Designing a minibinder against a Sphingobium Fur-family regulator

The target is a Fur-family ferric uptake regulator from Sphingobium, or possibly one domain of it. The binding site is a hydrophobic patch formed by helices, loops and strands, with charged residues around it.

Target sequence: MPLSAYDLAALIRGDGMRITPVAVYRSLDRLCRRHEAEKVVTLSAYRIKDRAKALLMICQGCDRTRSVSASKLHDAIVQIMSETGFCSDGIAIEVTGYCQECQRTADHVHDEDA

Starting binder, a helical protein of 85 residues: NDDDDEEAQEDFIDKIILAKLLLLSDPPGEFDKEKYKQIKEMIKDLGAEAEKASDEQKKEGRAVLKKLGEKVNEKYKEFKEEKKN

Backbone model:
Amino acid sequence: MPLSAYDLAALIRGDGMRITPVAVYRSLDRLCRRHEAEKVVTLSAYRIKDRAKALLMICQGCDRTRSVSASKLHDAIVQIMSETGFCSDGIAIEVTGYCQECQRTADHVHDEDA
Amino acid sequence: NDDDDEEAQEDFIDKIILAKLLLLSDPPGEFDKEKYKQIKEMIKDLGAEAEKASDEQKKEGRAVLKKLGEKVNEKYKEFKEEKKN
Repeated sequence: MPLSAYDLAALIRGDGMRITPVAVYRSLDRLCRRHEAEKVVTLSAYRIKDRAKALLMICQGCDRTRSVSASKLHDAIVQIMSETGFCSDGIAIEVTGYCQECQRTADHVHDEDA
Repeated sequence: NDDDDEEAQEDFIDKIILAKLLLLSDPPGEFDKEKYKQIKEMIKDLGAEAEKASDEQKKEGRAVLKKLGEKVNEKYKEFKEEKKN
């Protein structure tokens, strides 16, 4: 599950190290610039940089994420970009929806007739 | 010397955050033996860096590294249990 700057600050402080969310955010910015971490924009949160996975599914019920291989989609996007002359330094695809567990929970909450 | 301490603290923070992201930001099913080895190597490197800090920063660094080590071992145990089933 991706972690926000506040999540990380709380975890590190809970471990016994003084740190501010600002210091964590600056660190995350450095890590992202070095391609060691990546921001999950939908969640305003961060995860380790995933080089093998081209599509991130984000559950709106639990905020859990799942990466799936999308090699053909990635190739199509790269081909389109090559035809435009735009030099891309990376492609991030985020798709929102509901995981199987939250579909069951959403159905129970949404189906008040059951 | 204060400038050196600030740069070392920033590098230490970056590595702590990277280790926590590697350990905690992925789904449970994606933790494996290679990730375990990677995090253990990071903890080793961080231990060497923590020993260069001021006495107070060493104490804080050791506390964080102890928690990281405990958590990574816990996750590896869970991974091993899942493979048996």

Every structure and outcome here is a computational prediction, and none has been measured. Each round makes replacements in the working design, meaning the best binder so far.

Is predicted binding increased, decreased or unchanged by D14Q+L18D+V64G? In binder helix 1, Asp14 hydrogen-bonds to target Ser27 and forms salt bridges with Arg30 and Arg34, while Leu18 touches target Leu31, Glu36 and Ile48. In helix 3, Val64 meets target Asp15 and Met17.

It is greatly decreased, and the starting design stays. The binder cannot be placed reliably. Lost charge pairing, an acid near target Glu36 and a helix-loosening glycine could each contribute.

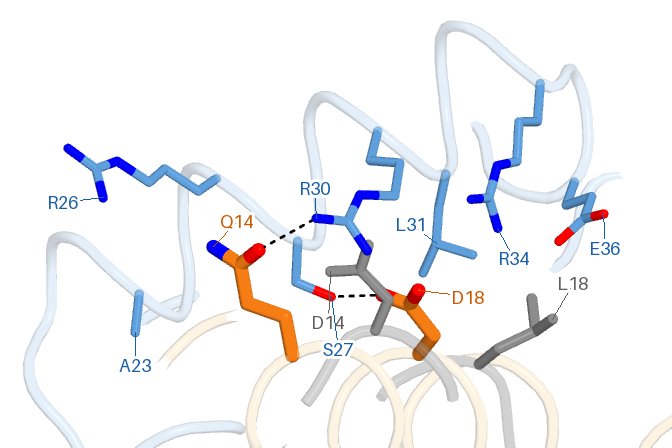
D14Q+L18D near target Ser27, Arg30, Leu31, Arg34 and Glu36, with old side chains gray, new ones orange and target residues blue. Throughout, dashed lines are the polar contacts of just the one model drawn; only those that persist from model to model count as bonds in the text.

How does I17M+E30N+V64L alter recognition of the target? Binder Ile17, in helix 1, lies against target Val24, Leu28 and Leu31. The binder's loop residue Glu30 has no steady partner, and Val64 meets target Asp15 and Met17.

Predicted recognition worsens, so the set is dropped. Methionine additionally reaches target Leu8 and Ile12, while contacts at the other two positions are unchanged. The contacts do not explain the decline.

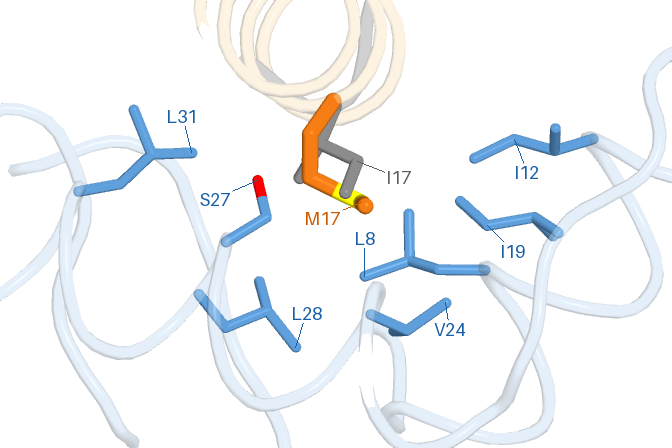
I17M among target Leu8, Ile12, Val24, Leu28 and Leu31.

If we introduce D14E+E60Y+K67H, should the binder improve? Its Asp14 holds target Ser27, Arg30 and Arg34, while in helix 3 Glu60 touches target Met17 and Lys67 touches target Asp15.

No, expect a steep decline. Glu14 keeps the salt bridges but loses the hydrogen bond, Tyr60 only grazes the target and His67 has no steady contact. Poorer polar geometry and a looser helix 3 may share the blame.

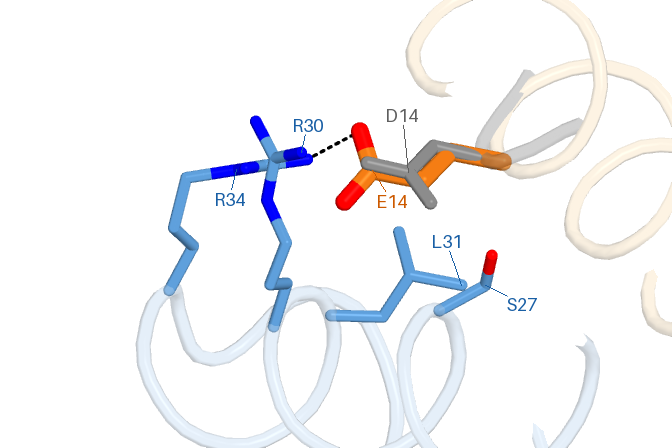
D14E beside target Ser27, Arg30, Leu31 and Arg34.

Does L21W+L22W raise binding, lower it or leave it unchanged? Late in binder helix 1, Leu21 nestles among target Leu3, Leu8, Tyr46 and Ile48, and Leu22 touches target Ile48.

Predicted binding falls sharply. Trp21 reaches further target residues, including Leu28 and Ala37, and Trp22 still meets target Ile48, but binder Phe12, Ile16 and Ile17 lose contacts. The bulky rings may push the helix out of position.

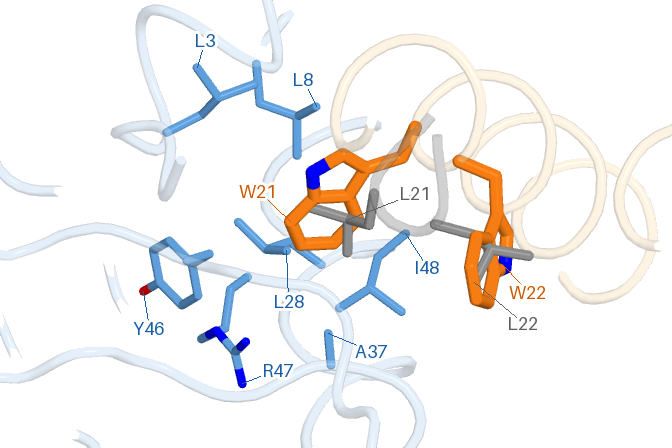
L21W+L22W near target Leu8, Leu28, Ala37, Tyr46 and Ile48.

What does L24G+S25Q+A48K do to recognition? At the end of binder helix 1, Leu24 touches target Leu3, and Ser25 touches target Arg47 and hydrogen-bonds to the backbones of Met1 and Ile48. Ala48, in binder helix 2, has no steady contact.

Modelled recognition worsens. Gly24 bonds to the backbone of target Met1 but leaves Leu3, and binder positions 25 and 26 lose their bonds to that methionine. Gln25 adds packing against target Ile48, and Lys48 stays free. Glycine may fray the helix end, though its effect is not isolated.

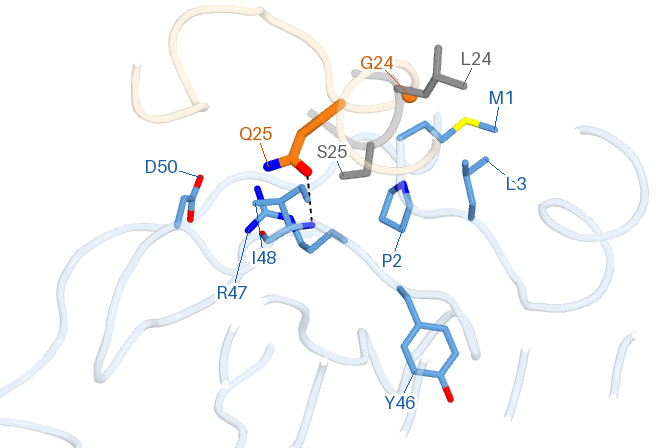
L24G+S25Q beside target Met1, Leu3, Arg47 and Ile48.

Should we expect a better binder from I17L+K67Y? Binder Ile17 rests on target Val24, Leu28 and Leu31, and Lys67 on target Asp15.

No, expect a large decline. Leu17 trades target Val24 and Leu31 for Leu8 and Ile12. Tyr67 still touches target Asp15 but offers it no positive charge. Either side-chain shape or charge could be responsible.

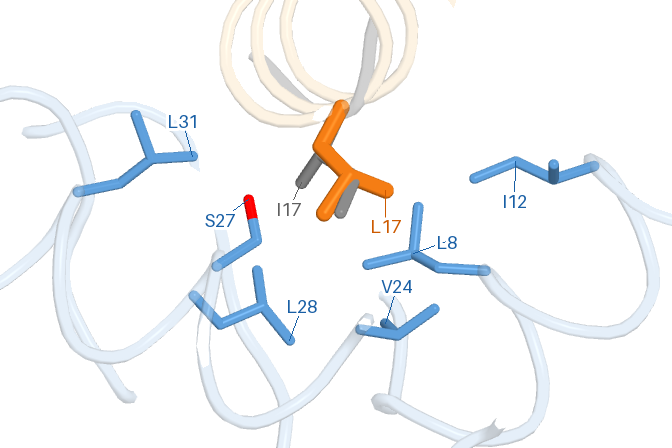
I17L among target Leu8, Ile12, Val24, Leu28 and Leu31.

Is binding stronger, weaker or unchanged with E10Q+I13M? In binder helix 1, Glu10 touches target Arg30, and Ile13 touches target Met17 and Ile19.

Predicted binding is about the same, and the working design stays. Both new residues keep the old partners, suggesting that these positions accept side chains of similar size.

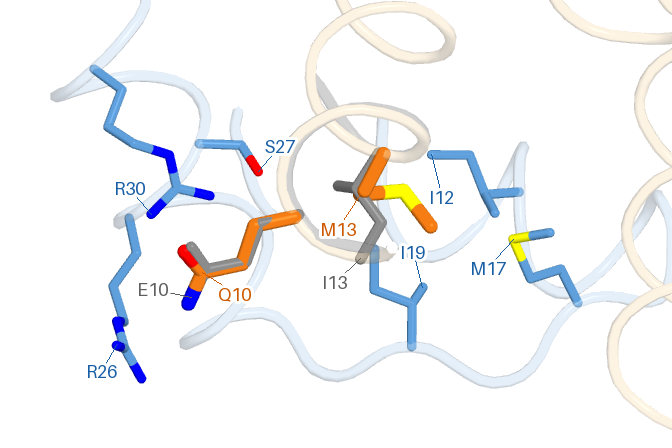
E10Q+I13M near target Met17, Ile19 and Arg30.

How does recognition respond to L18H+E60D? Binder Leu18 contacts target Leu31, Glu36 and Ile48, and Glu60 contacts target Met17.

It is predicted to worsen. His18 loses target Ile48, while Asp60 keeps target Met17 and gains a salt bridge to Arg18. The new charge pair apparently cannot offset the cost of the polar ring or the shorter acid.

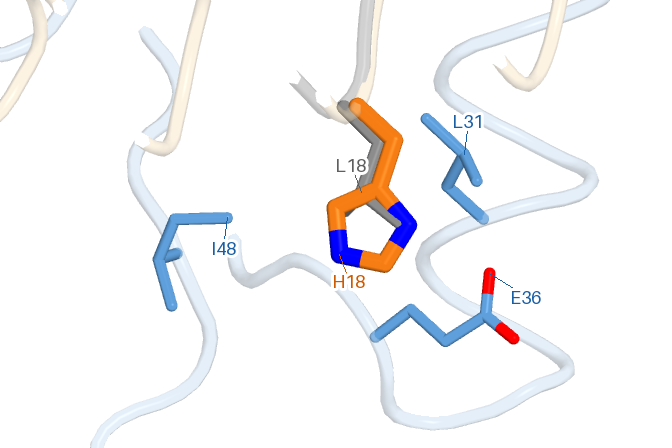
L18H beside target Leu31, Glu36 and Ile48.

Would L18P+E30A improve the binder? Its Leu18 again starts against target Leu31, Glu36 and Ile48, while its Glu30 has no steady partner.

No, expect no meaningful change, so neither is kept. Pro18 touches only target Leu31, and Ala30 stays free. This is surprising, since proline usually disrupts helices. It suggests that the lost contact with target Ile48 does not alone explain the previous round.

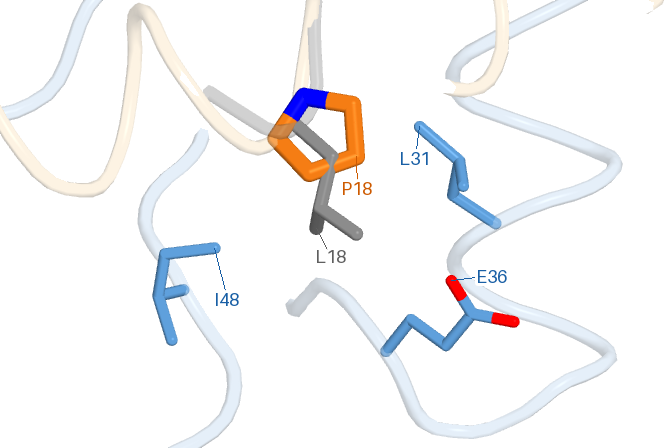
L18P beside target Leu31, Glu36 and Ile48.

Does binding rise, fall or hold with L22M+D26E? Binder Leu22 touches target Ile48, and Asp26, in the following loop, shares a backbone hydrogen bond with target Met1.

Computed binding holds roughly level, and the pair is set aside. Met22 keeps its partner, while Glu26 merely brushes target Met1 and Ile48. The bond from position 26 appears dispensable.

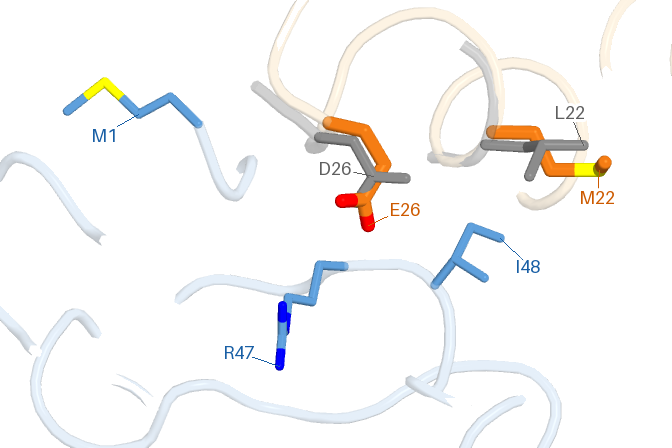
L22M+D26E near target Met1, Arg47 and Ile48.

How does L24A+D26I+A63K affect recognition? Binder Leu24 touches target Leu3, Asp26 bonds to target Met1, and Ala63 in helix 3 grazes target Asp15.

Predicted recognition is essentially unchanged, and nothing carries forward. Ala24 keeps target Leu3 and bonds to the Met1 backbone, and Lys63 meets target Gly16. However, Ile26 has no steady contact, and Ser25 loses target Met1 and Arg47. Gains and losses may cancel.

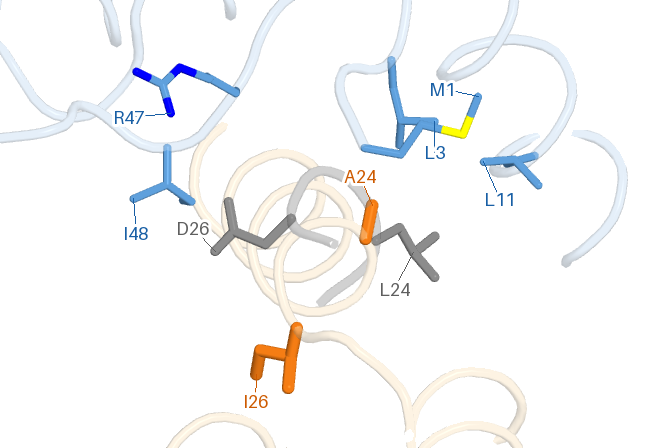
L24A+D26I near target Met1, Leu3, Arg47 and Ile48.

If we introduce E30S+E60K, should we expect improvement? Binder Glu30 has no steady contact, and Glu60 lies against target Met17.

No, expect a decline. Ser30 remains free, while Lys60 leaves target Met17 and brings a positive charge close to Arg18. Repulsion is a likely cause.

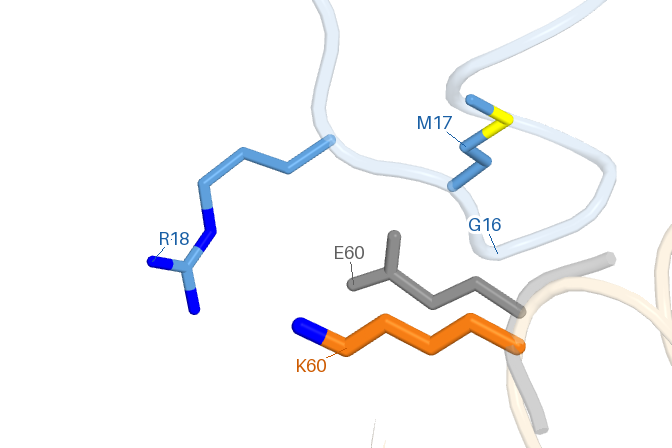
E60K beside target Gly16, Met17 and Arg18.

Is binding increased, decreased or unchanged by L24A+S25Q? Binder Leu24 touches target Leu3, and Ser25 engages target Met1, Arg47 and Ile48.

Predicted binding is increased, and this becomes the working design. Both new residues bond to the backbone of target Met1, although binder Asp26 no longer does. Ala24 retains target Leu3, and Gln25 keeps serine's contacts while adding packing against target Ile48. Each replacement appears earlier in a set that brings no gain, so the benefit may depend on pairing them or on omitting their earlier companions.

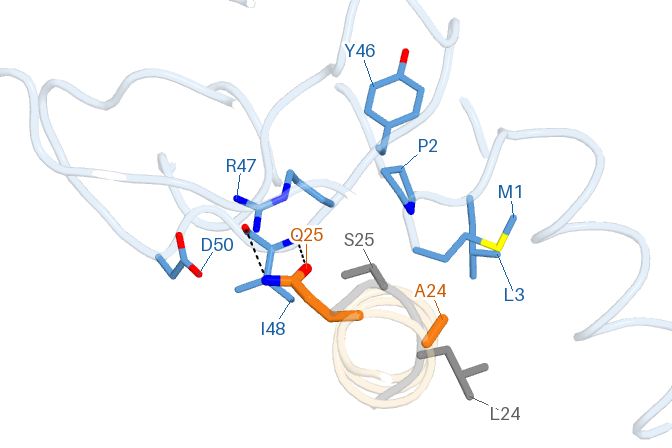
L24A+S25Q beside target Met1, Leu3, Arg47 and Ile48.

How does D4E+Q9L+A63V alter recognition? Asp4 and Gln9, early in binder helix 1, have no steady target contact, and Ala63 only brushes target Asp15.

Modelled recognition improves, and all three join the working design. None gains a contact itself. Elsewhere, binder Gln57 now touches target Met17 and bonds to the Arg18 backbone, and binder Asp14 settles against target Ser27. The helices may sit slightly differently, but no single replacement can be credited.

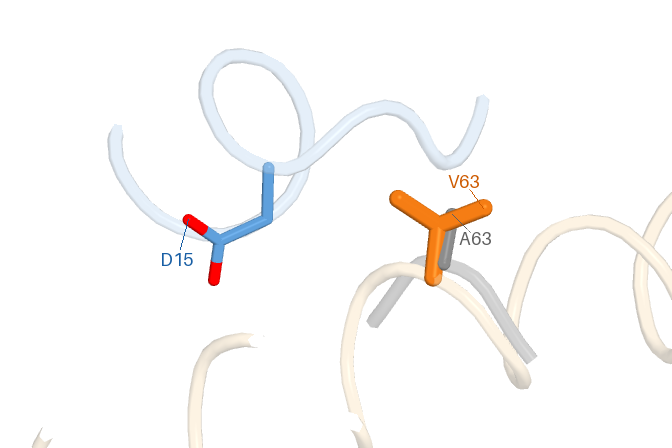
A63V beside target Asp15.

Should E30Q+Q57W make a better binder? In the current working design, Glu30 forms salt bridges with target Arg64 and Arg66, and Gln57 in helix 3 holds target Met17 and the Arg18 backbone.

No, expect a large decline. Gln30 loses both salt bridges, and Trp57 only skims target Met17, without the hydrogen bond. Either loss of polar contacts could matter.

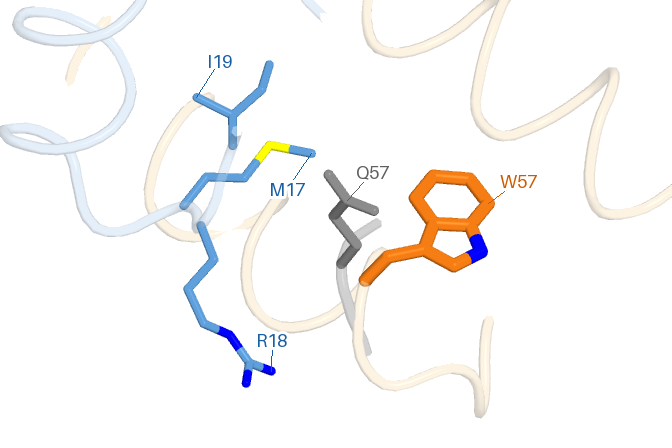
Q57W near target Met17, Arg18 and Ile19.

Does I13Q+L21I strengthen binding, weaken it or leave it alone? Binder Ile13 touches target Ile19, and Leu21 sits among target Leu3, Leu8, Tyr46, Arg47 and Ile48.

Predicted binding weakens. Gln13 keeps its partner, but Ile21 loses target Leu3, and binder Gln25 loses its bond to target Met1. Branching closer to the backbone may fit poorly at 21, or a polar amide at 13 may suit its oily neighbour less well.

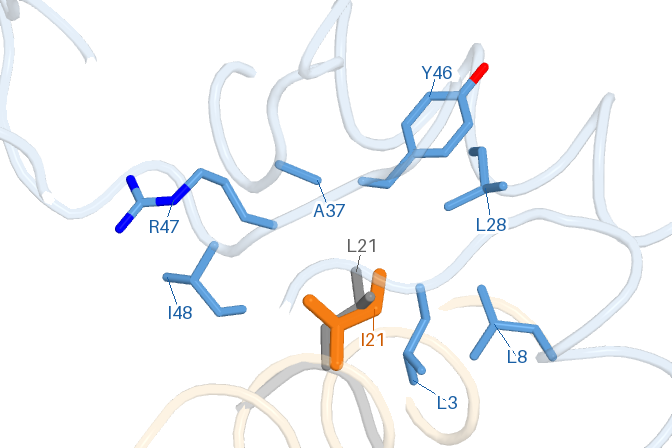
L21I among target Leu3, Leu8, Tyr46, Arg47 and Ile48.

What happens to recognition with I16V+E60R? Ile16, in binder helix 1, touches target Ile12 and Met17. Binder Glu60 now lies against target Met17 and Arg18, making a salt bridge with the arginine and a hydrogen bond to its backbone.

Predicted recognition worsens greatly. Val16 keeps only target Ile12, Arg60 has no steady contact, and binder Gln57 loses its hold too. As with lysine at 60, repulsion from target Arg18 is plausible, though the smaller valine may contribute.

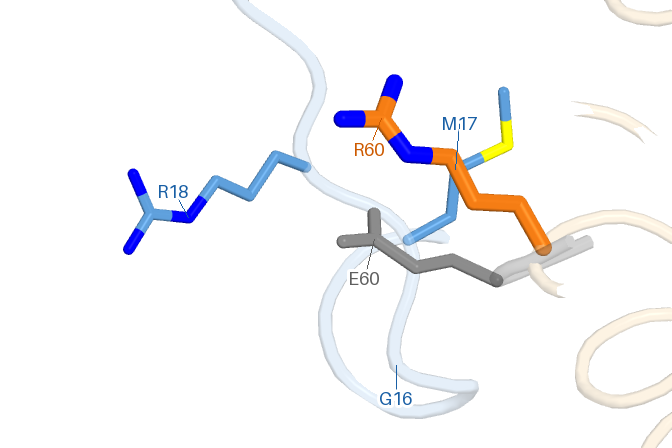
E60R beside target Gly16, Met17 and Arg18.

Would the binder improve with I16F+K20F+E56M? Its Ile16 touches target Ile12 and Met17. A turn along, Lys20 lies on target Leu11 and Ile12 and forms a salt bridge with Asp15. Glu56, in binder helix 3, grazes target Arg18.

No, expect a steep decline. Phe16 loses target Met17, Phe20 keeps the packing without the salt bridge, and Met56 has no steady partner. Lysine probably suits this spot because it combines a hydrocarbon stem with a charged tip.

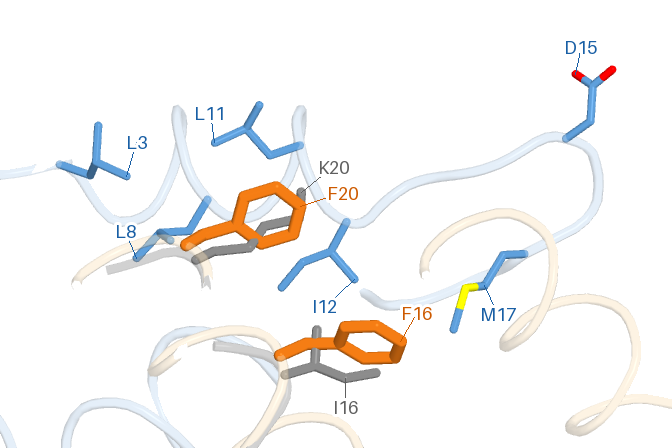
I16F+K20F near target Leu11, Ile12, Asp15 and Met17.

Is binding higher, lower or unchanged after E10W+I13S+Q25W? Binder Glu10 now forms a salt bridge with target Arg30, Ile13 touches target Ile19, and Gln25 engages target Met1, Arg47 and Ile48.

Computed binding is far lower. Trp10 lies on target Ala23, Arg26 and Arg30 without a salt bridge, Ser13 makes only glancing contacts, and Trp25 trades glutamine's partners for a hydrogen bond to target Asp50. Losses along helix 1 probably add up.

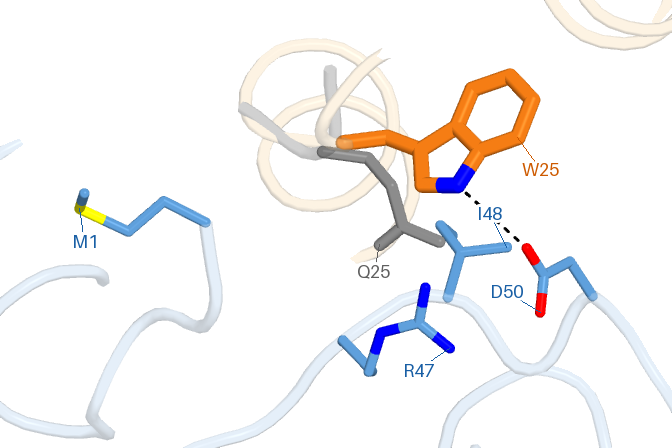
Q25W near target Met1, Arg47, Ile48 and Asp50.

The best design overall carries D4E+Q9L+L24A+S25Q+A63V. It is predicted to bind better than the start, and its interface is modelled with confidence.

Final sequence: NDDEDEEALEDFIDKIILAKLLLAQDPPGEFDKEKYKQIKEMIKDLGAEAEKASDEQKKEGRVVLKKLGEKVNEKYKEFKEEKKN

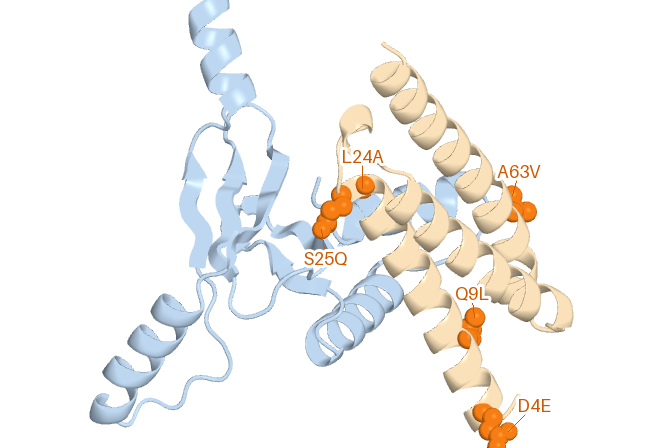
The final complex, with the target pale blue, the binder pale orange and side chains that differ from the start as orange spheres.

The predictions favor a binder whose helix 1 lays medium-sized aliphatic side chains on the target's hydrophobic patch: Ile13 on target Ile19, Ile16 on target Ile12 and Met17, Ile17 on target Leu8, Val24 and Leu31, and Leu21 among target Leu3, Leu8, Tyr46 and Ile48. At the helix end they favor Ala24 with Gln25, which hydrogen-bond to the target's backbone. Methionine at 13 or 22 and proline at 18 appear tolerated.

Around this core they favor complementary polar groups: Asp14 for target Ser27, Arg30 and Arg34, Lys20 and Lys67 near target Asp15, Glu30 for target Arg64 and Arg66, and Gln57 with Glu60 for target Met17 and Arg18. Because the replacements come in groups, each individual preference is an inference. With that caution, the predictions argue against positive charge at binder position 60, glycine at 24 or 64, reshaping 14, 17 or 21, and putting large aromatic rings in place of snug aliphatic or paired polar side chains.